The target was a DUF6922 domain-containing protein from Bacillota.

Target sequence: MDSQTQIPEKFKKFFWDIEFEDLDIQRHKAFIITRLLNFGDQDCIKWLFSTYSKGEIKDVVKNSRSLLKKPARFWQLYFDLKEDEMRCFEVFKKMEGMFPF

Starting nanobody binder, numbered sequentially along the chain: QLQLVESGGGLVQPGGSLRLSCAASGFTISRSMMAWVRQPHGKGLEYIATIVPGLGLTYYSDSVKGRFTISRDNAKNTLYLQMNSLKPEDTAMYYCARLYFDEEIRLDYKGQGTQVTVSS

Modelled complex:
């Protein structure tokens, strides 16, 4: 049986490409965390850390291939990670000057 | 199938302006992140600007920030790039693209592009 918890309605604007009501905090954990780490404001980040463990968020930071450059650097420093511990830095190298933001 | 058709390029003197258009079909730009990229002759592709749907956010590379403006007309399903204060280094083939943020970041730039040449 799937447990469904609701992301605060005020964050709906960050999920422009999907049906917001279909999001499940556990099933879509990696997607939700990545999206809010990239585009979220301070309220989003506060909610994120109150909803997921620091370890869960760190795992997403390490394994995501879709973090943007600025968020990636911020979270690298926050979690004290090396570049080779984060998959997104491989993506930045591959795309060079083509990487958006 | 996604189709992107760029237009509005041309020859312009330094300091001049151009407005590029990108007509999209096969998807709705109002629910997609859209971007402009360029390829100077003999060089790799360069990111220029992004517009994020629903958030009113735009992003620019440092080389064009303050001179270029990305915008869109959702009713016409068309993306725009207003280029002001053009420099010779802006000479390139310009492409519009759809940006995906699922498990990976991808740029689809399937149009032929439109050439912008800035020379005196």
């Amino acid at each position: 049986m799937d447990s469904q918890t609701q992301i605060p309605e005020k964050f709906k604007k960050f999920f422009w490409d999907i049906e917001f009501e279909d999001l499940d905090i556990q099933r879509h954990k990696a997607f939700i965390i990545t999206r809010l780490l990239n585009f979220g404001d301070q309220d989003c980040i506060k909610w994120l850390f109150s909803t997921y463990s620091k370890g869960e968020i760190k795992d997403v930071v390490k394994n995501s291939r879709s973090l943007l450059k600025k968020p990636a650097r911020f979270w690298q420093l926050y979690f004290d990670l090396k570049e080779d511990e984060m998959r997104c830095f491989e993506v930045f190298k591959k795309m060079e000057g083509m990487f958006p933001f | 199938q996604l189709q992107l058709v760029e237009s509005g390029g041309g020859l312009v003197q330094p300091g001049g302006s151009l407005r590029l258009s990108c007509a999209a079909s096969g998807f709705t730009i109002s629910r997609s992140m859209m971007a402009w990229v360029r390829q100077p002759h003999g060089k790799g592709l360069e990111y220029i600007a992004t517009i994020v749907p629903g958030l009113g956010l735009t992003y620019y590379s440092d080389s064009v920030k303050g001179r270029f403006t990305i915008s869109r007309d959702n009713a016409k399903n068309t993306l725009y790039l207003q280029m002001n204060s053009l420099k010779p280094e802006d000479t390139a083939m310009y492409y519009c693209a759809r940006l995906y943020f699922d498990e990976e970041i991808r740029l689809d730039y399937k149009g032929q592009g439109t050439q912008v040449t800035v020379s005196s």

Every structure and binding outcome here came from computation, and nothing was measured.

## Trial 1: Met33 and Leu99

Phenylalanine in place of both Met33 and Leu99 of the binder ranked far lower than the starting design, which remained the parent sequence. Met33 had rested against target Trp16, Phe39 and Phe101, and Leu99 against target Pro100. The variant could not be placed reliably, perhaps because one or both rings crowded this hydrophobic patch.

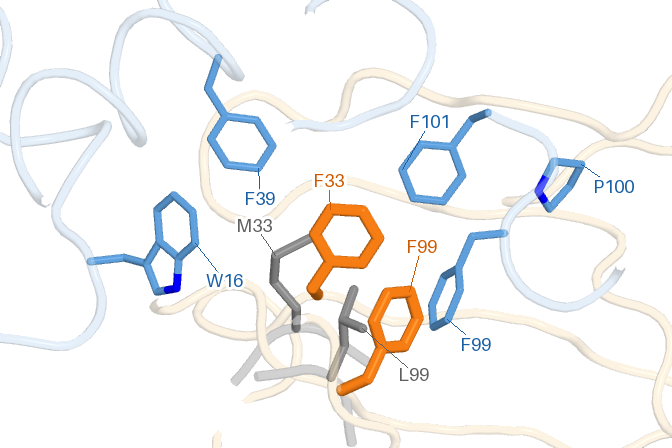
Phenylalanine in place of binder Met33 and Leu99, with old side chains gray, new ones orange, and target residues, including Trp16, Phe39 and Pro100, blue. Throughout, dashed lines are the polar contacts of just the one model drawn; some don't hold up in repeat predictions, and the text doesn't count them.

## Trial 2: Pro53 and Asp102

With glutamine in place of Pro53 and serine in place of Asp102, the binder was predicted to bind much worse. Pro53 had touched target Trp16, while Asp102 had made a backbone hydrogen bond to target Ser66. No dependable complex emerged, and the two effects could not be separated.

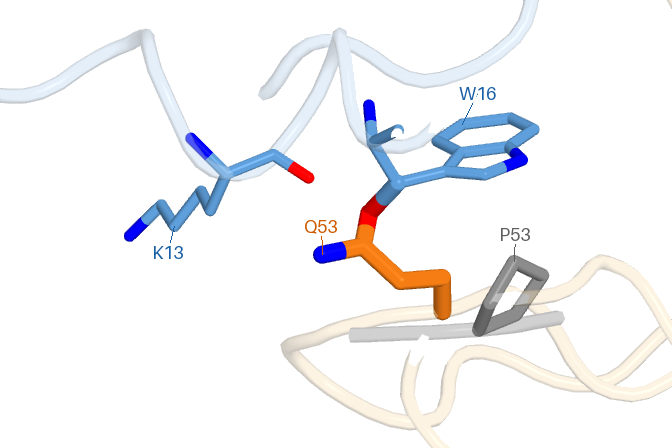
Glutamine in place of binder Pro53, near target Lys13 and Trp16.

## Trial 3: Phe101

Tyrosine in place of binder Phe101 weakened the modelled interaction. Phenylalanine had contacted target Phe39 and Leu68, whereas tyrosine kept only Phe39. The sole chemical difference was a hydroxyl group, suggesting that added polarity or length suited these hydrophobic neighbors poorly.

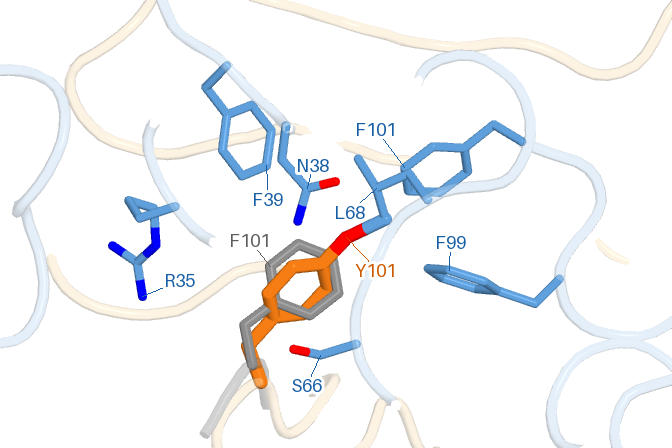
Tyrosine in place of binder Phe101, near target Arg35, Phe39 and Leu68.

## Trial 4: Val52

Leucine in place of binder Val52 was predicted to be strongly deleterious. Valine had sat against target Trp16, and with leucine the binder's position became uncertain. Since both side chains are hydrophobic, the likely problem was shape: leucine is one carbon larger and branches farther from the backbone.

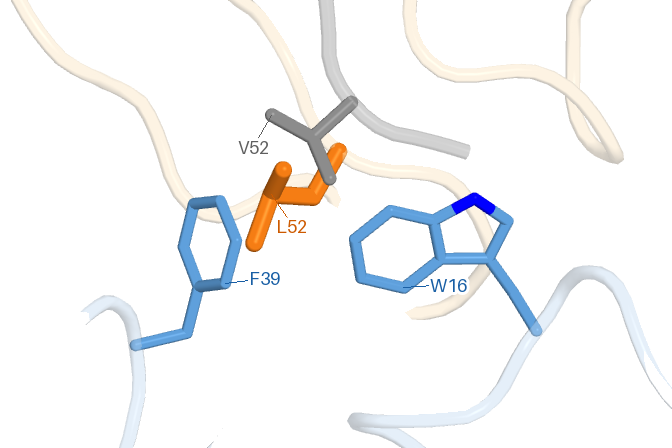
Leucine in place of binder Val52, beside target Trp16 and Phe39.

## Trial 5: Pro53 and Leu55

A binder with glycine in place of Pro53 and phenylalanine in place of Leu55 ranked far worse. Both original residues had met target Trp16, and Leu55 had also reached target Lys13 and Phe14. No reliable arrangement was found. Glycine may have loosened the loop, or the ring may have fitted badly.

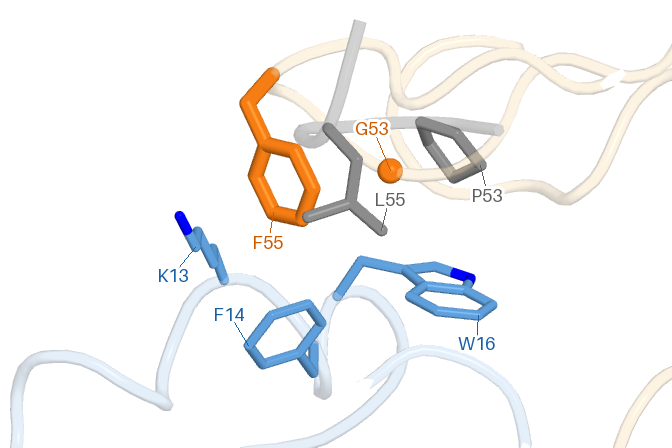
Glycine and phenylalanine in place of binder Pro53 and Leu55, near target Lys13, Phe14 and Trp16.

## Trial 6: Thr50 and Glu104

Valine in place of binder Thr50, together with aspartate in place of Glu104, was predicted to be beneficial, and both entered the parent sequence. Valine kept threonine's contact with target Phe101 while exchanging a hydroxyl for a methyl. Glu104 had only grazed target Arg65 and Ser66, but the shorter aspartate formed a salt bridge with that arginine.

Elsewhere, binder Tyr47 and Phe101 gained backbone hydrogen bonds to target Met98 and Arg35, respectively, although binder Met33 and Tyr47 lost some packing. Either replacement could have supplied the benefit.

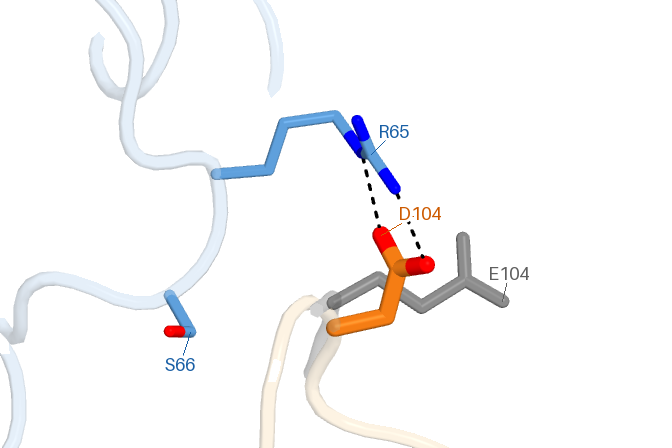
Aspartate in place of binder Glu104, beside target Arg65 and Ser66.

## Trial 7: Val50 and Tyr59

With isoleucine in place of binder Val50 and tryptophan in place of Tyr59, the modelled interaction became much weaker. Position 50 shifted from target Phe101 to Pro100, and position 59 traded target Phe39 for Pro100. Binder Arg31 and Tyr47 also lost hydrogen bonds to the target backbone, suggesting that the extra bulk had displaced the binder.

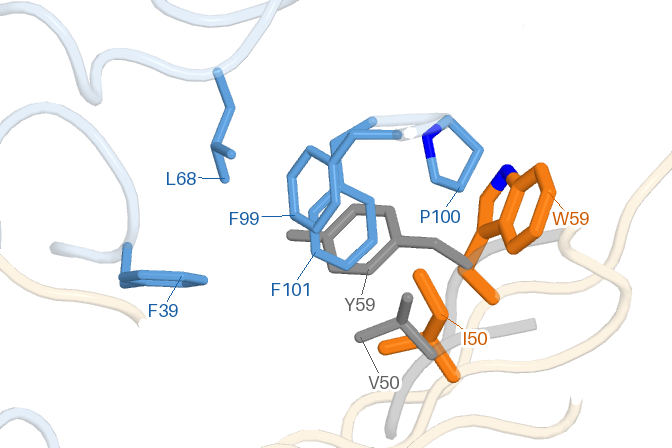
Isoleucine and tryptophan in place of binder Val50 and Tyr59, near target Phe39, Pro100 and Phe101.

## Trial 8: Tyr100 and Asp104

Alanine in place of binder Tyr100, combined with glutamate in place of Asp104, ranked lower. Neither residue at position 100 touched the target consistently, and glutamate preserved the salt bridge to target Arg65 while adding packing against it. The contacts did not explain the decline.

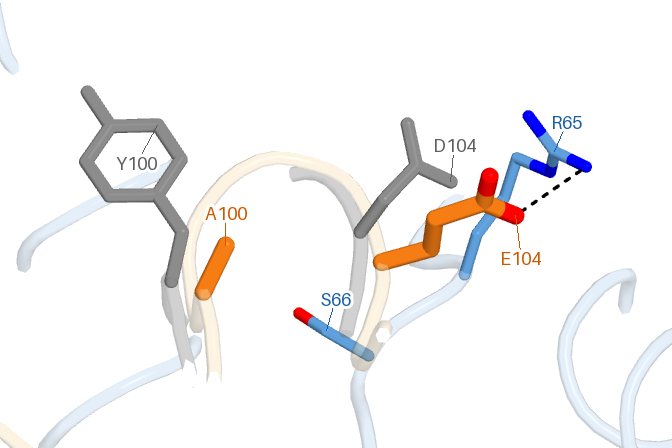
Alanine and glutamate in place of binder Tyr100 and Asp104, with target Arg65 and Ser66.

## Trial 9: Pro53 and Gly54

Given valine in place of Pro53 and asparagine in place of Gly54, the binder was predicted to bind better, and this variant became the parent sequence. Valine gave up proline's contact with target Trp16. Asparagine, where glycine had made no lasting contact, lay against that ring and hydrogen-bonded to the backbone of target Lys13.

Binder Leu57 took over from Leu55 against target Phe39, and binder Tyr59 reached target Leu68, while binder Arg31 lost its hydrogen bond to target Trp16. The new amide plausibly anchored the loop, though neither replacement was tested alone.

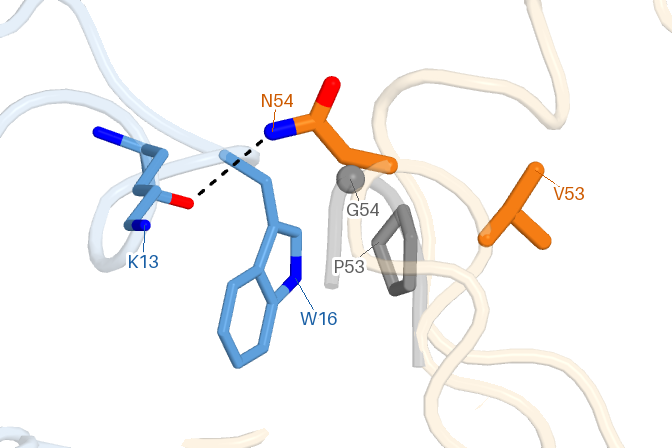
Valine and asparagine in place of binder Pro53 and Gly54, near target Lys13 and Trp16.

## Trial 10: Arg31 and Val52

Tyrosine in place of both binder Arg31 and Val52 was predicted to be highly deleterious. Arginine had formed a salt bridge with target Glu19 and a hydrogen bond to the backbone of target Ile18; valine had contacted target Trp16 and Phe39. The variant had no trustworthy placement, possibly through lost charge, crowding at position 52, or both.

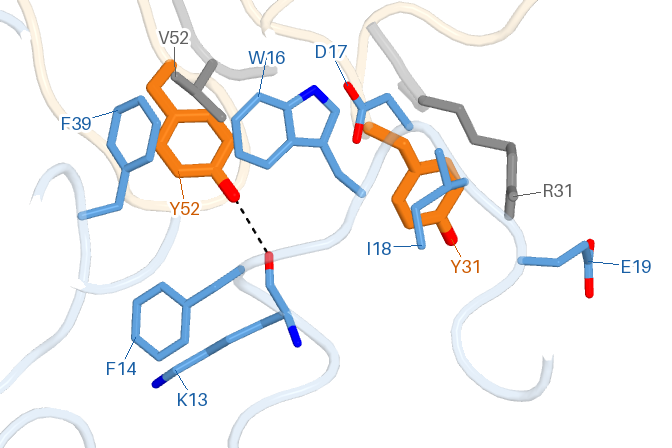
Tyrosine in place of binder Arg31 and Val52, near target Trp16, Ile18, Glu19 and Phe39.

## Trial 11: Met33 and Leu55

The binder carrying valine in place of Met33 and tryptophan in place of Leu55 ranked much lower. Met33 had only brushed target Trp16 and Phe39, whereas Leu55 had leaned on target Lys13 and Phe14. The new complex was too uncertain to interpret, although an oversized ring at position 55 was one possible cause.

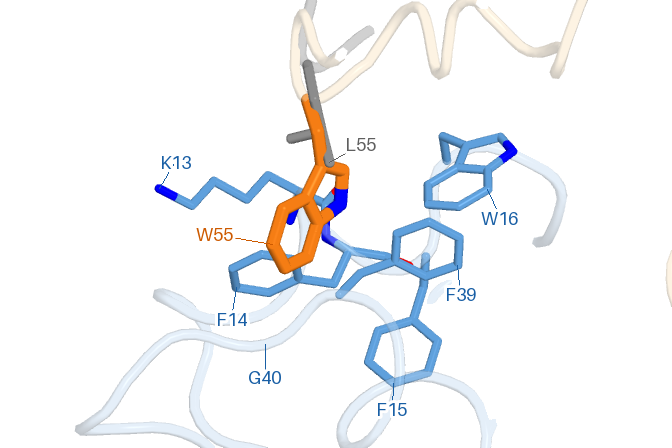
Tryptophan in place of binder Leu55, overlaid on the parent's pose near target Lys13, Phe14 and Trp16.

## Trial 12: Val50

Lysine in place of binder Val50 was predicted to make binding far worse. Valine had offered a small nonpolar surface to target Phe101, and the lysine variant found no convincing position. A long, charged side chain was probably costly to bury against that ring.

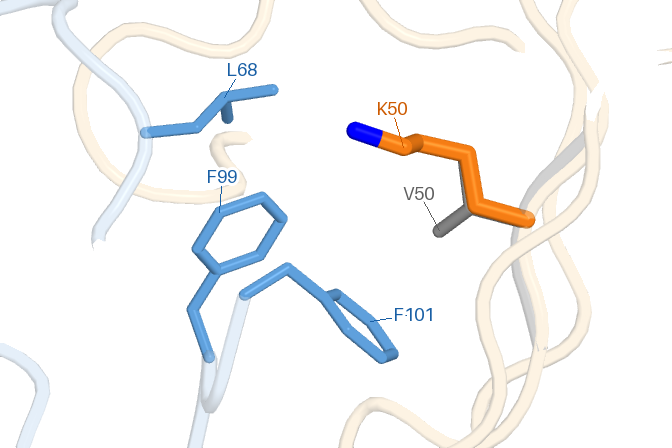
Lysine in place of binder Val50, overlaid on the parent's pose near target Leu68, Phe99 and Phe101.

## Trial 13: Tyr59 and Glu103

Alanine in place of binder Tyr59 and glutamine in place of Glu103 greatly weakened the modelled interaction. Tyrosine had spanned target Phe39, Leu68 and Phe101, but alanine reached only the last. Uncharged glutamine lost glutamate's salt bridge to target Arg65. Either loss, hydrophobic or electrostatic, could have mattered.

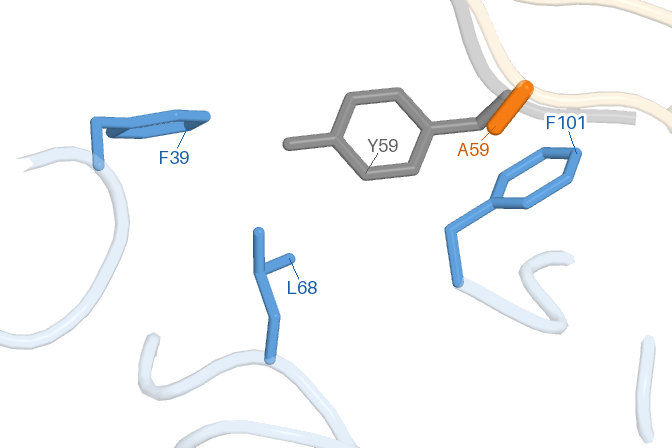
Alanine in place of binder Tyr59, near target Phe39, Leu68 and Phe101.

## Trial 14: Val50 and Asn54

With threonine in place of Val50 and isoleucine in place of Asn54, the binder ranked worse. Threonine still touched target Phe101 and added a hydrogen bond to the backbone of target Pro100. Isoleucine stayed against target Trp16 but, lacking an amide side chain, lost the bond to target Lys13. Other losses included the salt bridge from binder Arg31 to target Glu19 and the backbone bond from binder Tyr47 to target Met98. The gains apparently did not compensate.

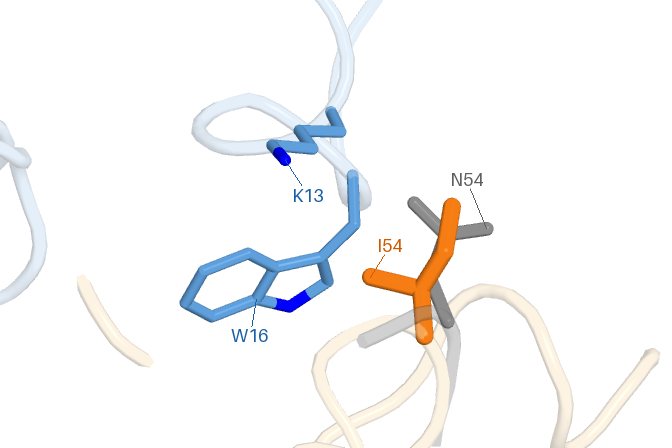
Isoleucine in place of binder Asn54, beside target Lys13 and Trp16.

## Trial 15: Asn54 and Leu55

Pairing glutamine in place of binder Asn54 with tyrosine in place of Leu55 was predicted to be severely deleterious. The original pair had covered target Lys13, Phe14 and Trp16, and the variant yielded no reliable complex. The longer amide may have missed its backbone partner, or position 55 may again have accommodated a ring poorly.

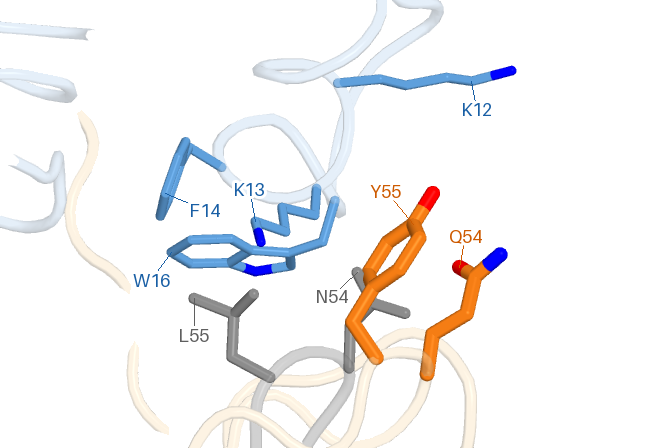
Glutamine and tyrosine in place of binder Asn54 and Leu55, near target Lys13, Phe14 and Trp16.

## Trial 16: Arg31 and Ser32

Tryptophan in place of binder Arg31, with histidine in place of Ser32, ranked far lower. Tryptophan merely skimmed target Trp16 and Asp17, without arginine's bonds to target Ile18 and Glu19. Histidine, like serine, hardly met target Trp16. Binder Glu103 also lost its salt bridge to target Arg65, so reduced charge pairing was a plausible explanation.

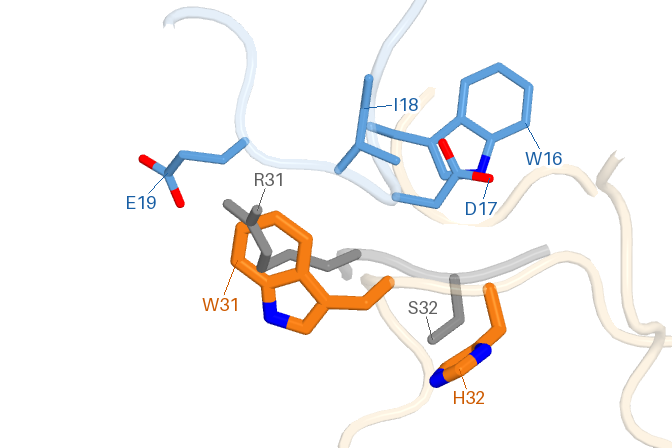
Tryptophan and histidine in place of binder Arg31 and Ser32, near target Trp16, Asp17 and Glu19.

## Trial 17: Asn54 and Asp104

With aspartate in place of Asn54 and tyrosine in place of Asp104, the binder was predicted to bind much worse. Position 54 lost its hold on target Lys13 and Trp16, perhaps because aspartate's carboxylate cannot donate a hydrogen bond. Tyrosine made only glancing contact with target Arg65 and Ser66, and the salt bridge at position 104 disappeared.

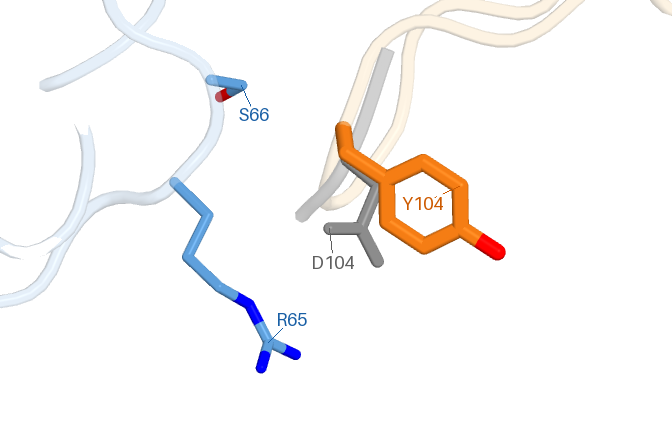
Tyrosine in place of binder Asp104, beside target Arg65 and Ser66.

## Trial 18: Met33 and Val52

Serine in place of binder Met33 and tyrosine in place of Val52 together ranked far worse. Valine had nestled against target Trp16 and Phe39, which methionine touched only lightly. As with every enlargement of position 52, the binder could not be positioned with confidence, consistent with crowding, although serine may have contributed.

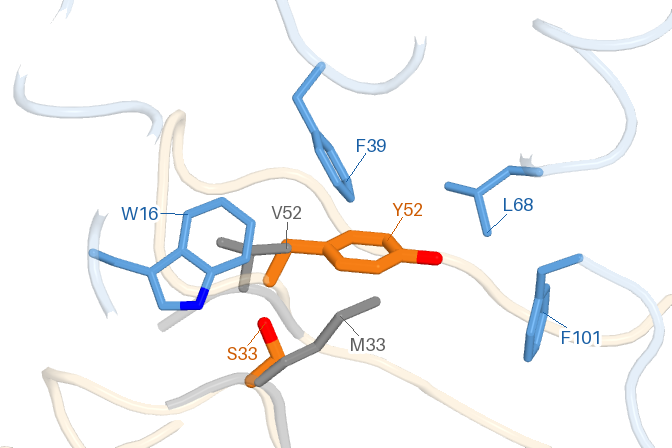
Serine and tyrosine in place of binder Met33 and Val52, overlaid on the parent's pose near target Trp16 and Phe39.

## Trial 19: Phe101

Isoleucine in place of binder Phe101 strengthened the modelled interaction and was kept. The backbone hydrogen bond to target Arg35 survived, but the ring's contacts with target Phe39 and Leu68 were lost, so the contacts did not explain the gain. Since tyrosine had ranked lower here, a smaller nonpolar side chain may have fitted more easily.

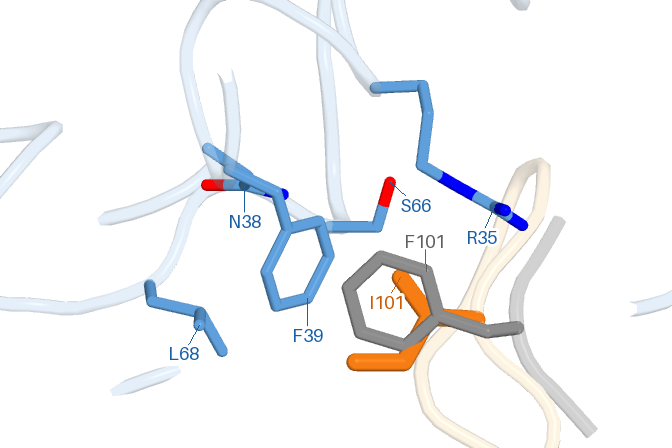
Isoleucine in place of binder Phe101, near target Arg35, Phe39 and Leu68.

## The resulting design

Trial 19 gave the best design, which ranked far higher than the start and had a confidently predicted interface. It carried the replacements Val50, Val53, Asn54, Ile101 and Asp104.

Final sequence: QLQLVESGGGLVQPGGSLRLSCAASGFTISRSMMAWVRQPHGKGLEYIAVIVVNLGLTYYSDSVKGRFTISRDNAKNTLYLQMNSLKPEDTAMYYCARLYIDEDIRLDYKGQGTQVTVSS

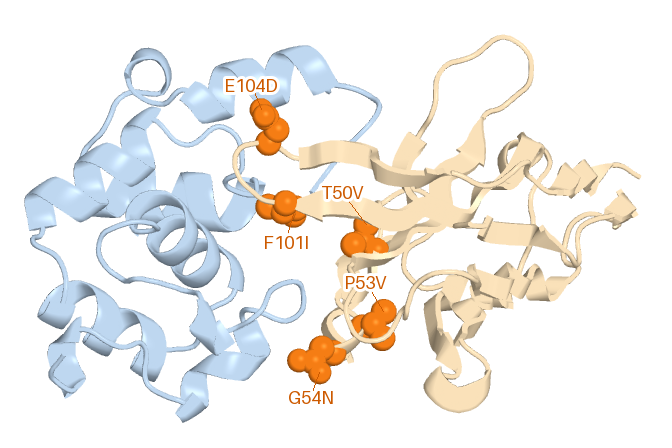
The final complex, with the target pale blue, the binder pale orange, and side chains that differ from the start as orange spheres.

The predictions favored closely fitted hydrophobic side chains against the target's aromatic residues: binder Val50 on target Phe101, binder Val52 and Leu55 around target Trp16, and binder Met33 and Leu57 on target Phe39. Binder Tyr59 covered target Leu68 and Phe101, while binder Leu45, Tyr47 and Ile105, never varied, lay along target Met98 and Phe99. At binder position 101, isoleucine was preferred to an aromatic ring.

Around this core, the predictions favored matched polar groups: binder Asn54 for the backbone of target Lys13, a positive binder Arg31 for target Glu19, and negative binder Glu103 and Asp104 for target Arg65. These preferences rested on paired replacements, as did the case against aromatic rings at binder position 55. The clearest things to avoid, each predicted to be deleterious alone, were lysine at binder position 50, tyrosine at 101, and even the modest enlargement of Val52 to leucine.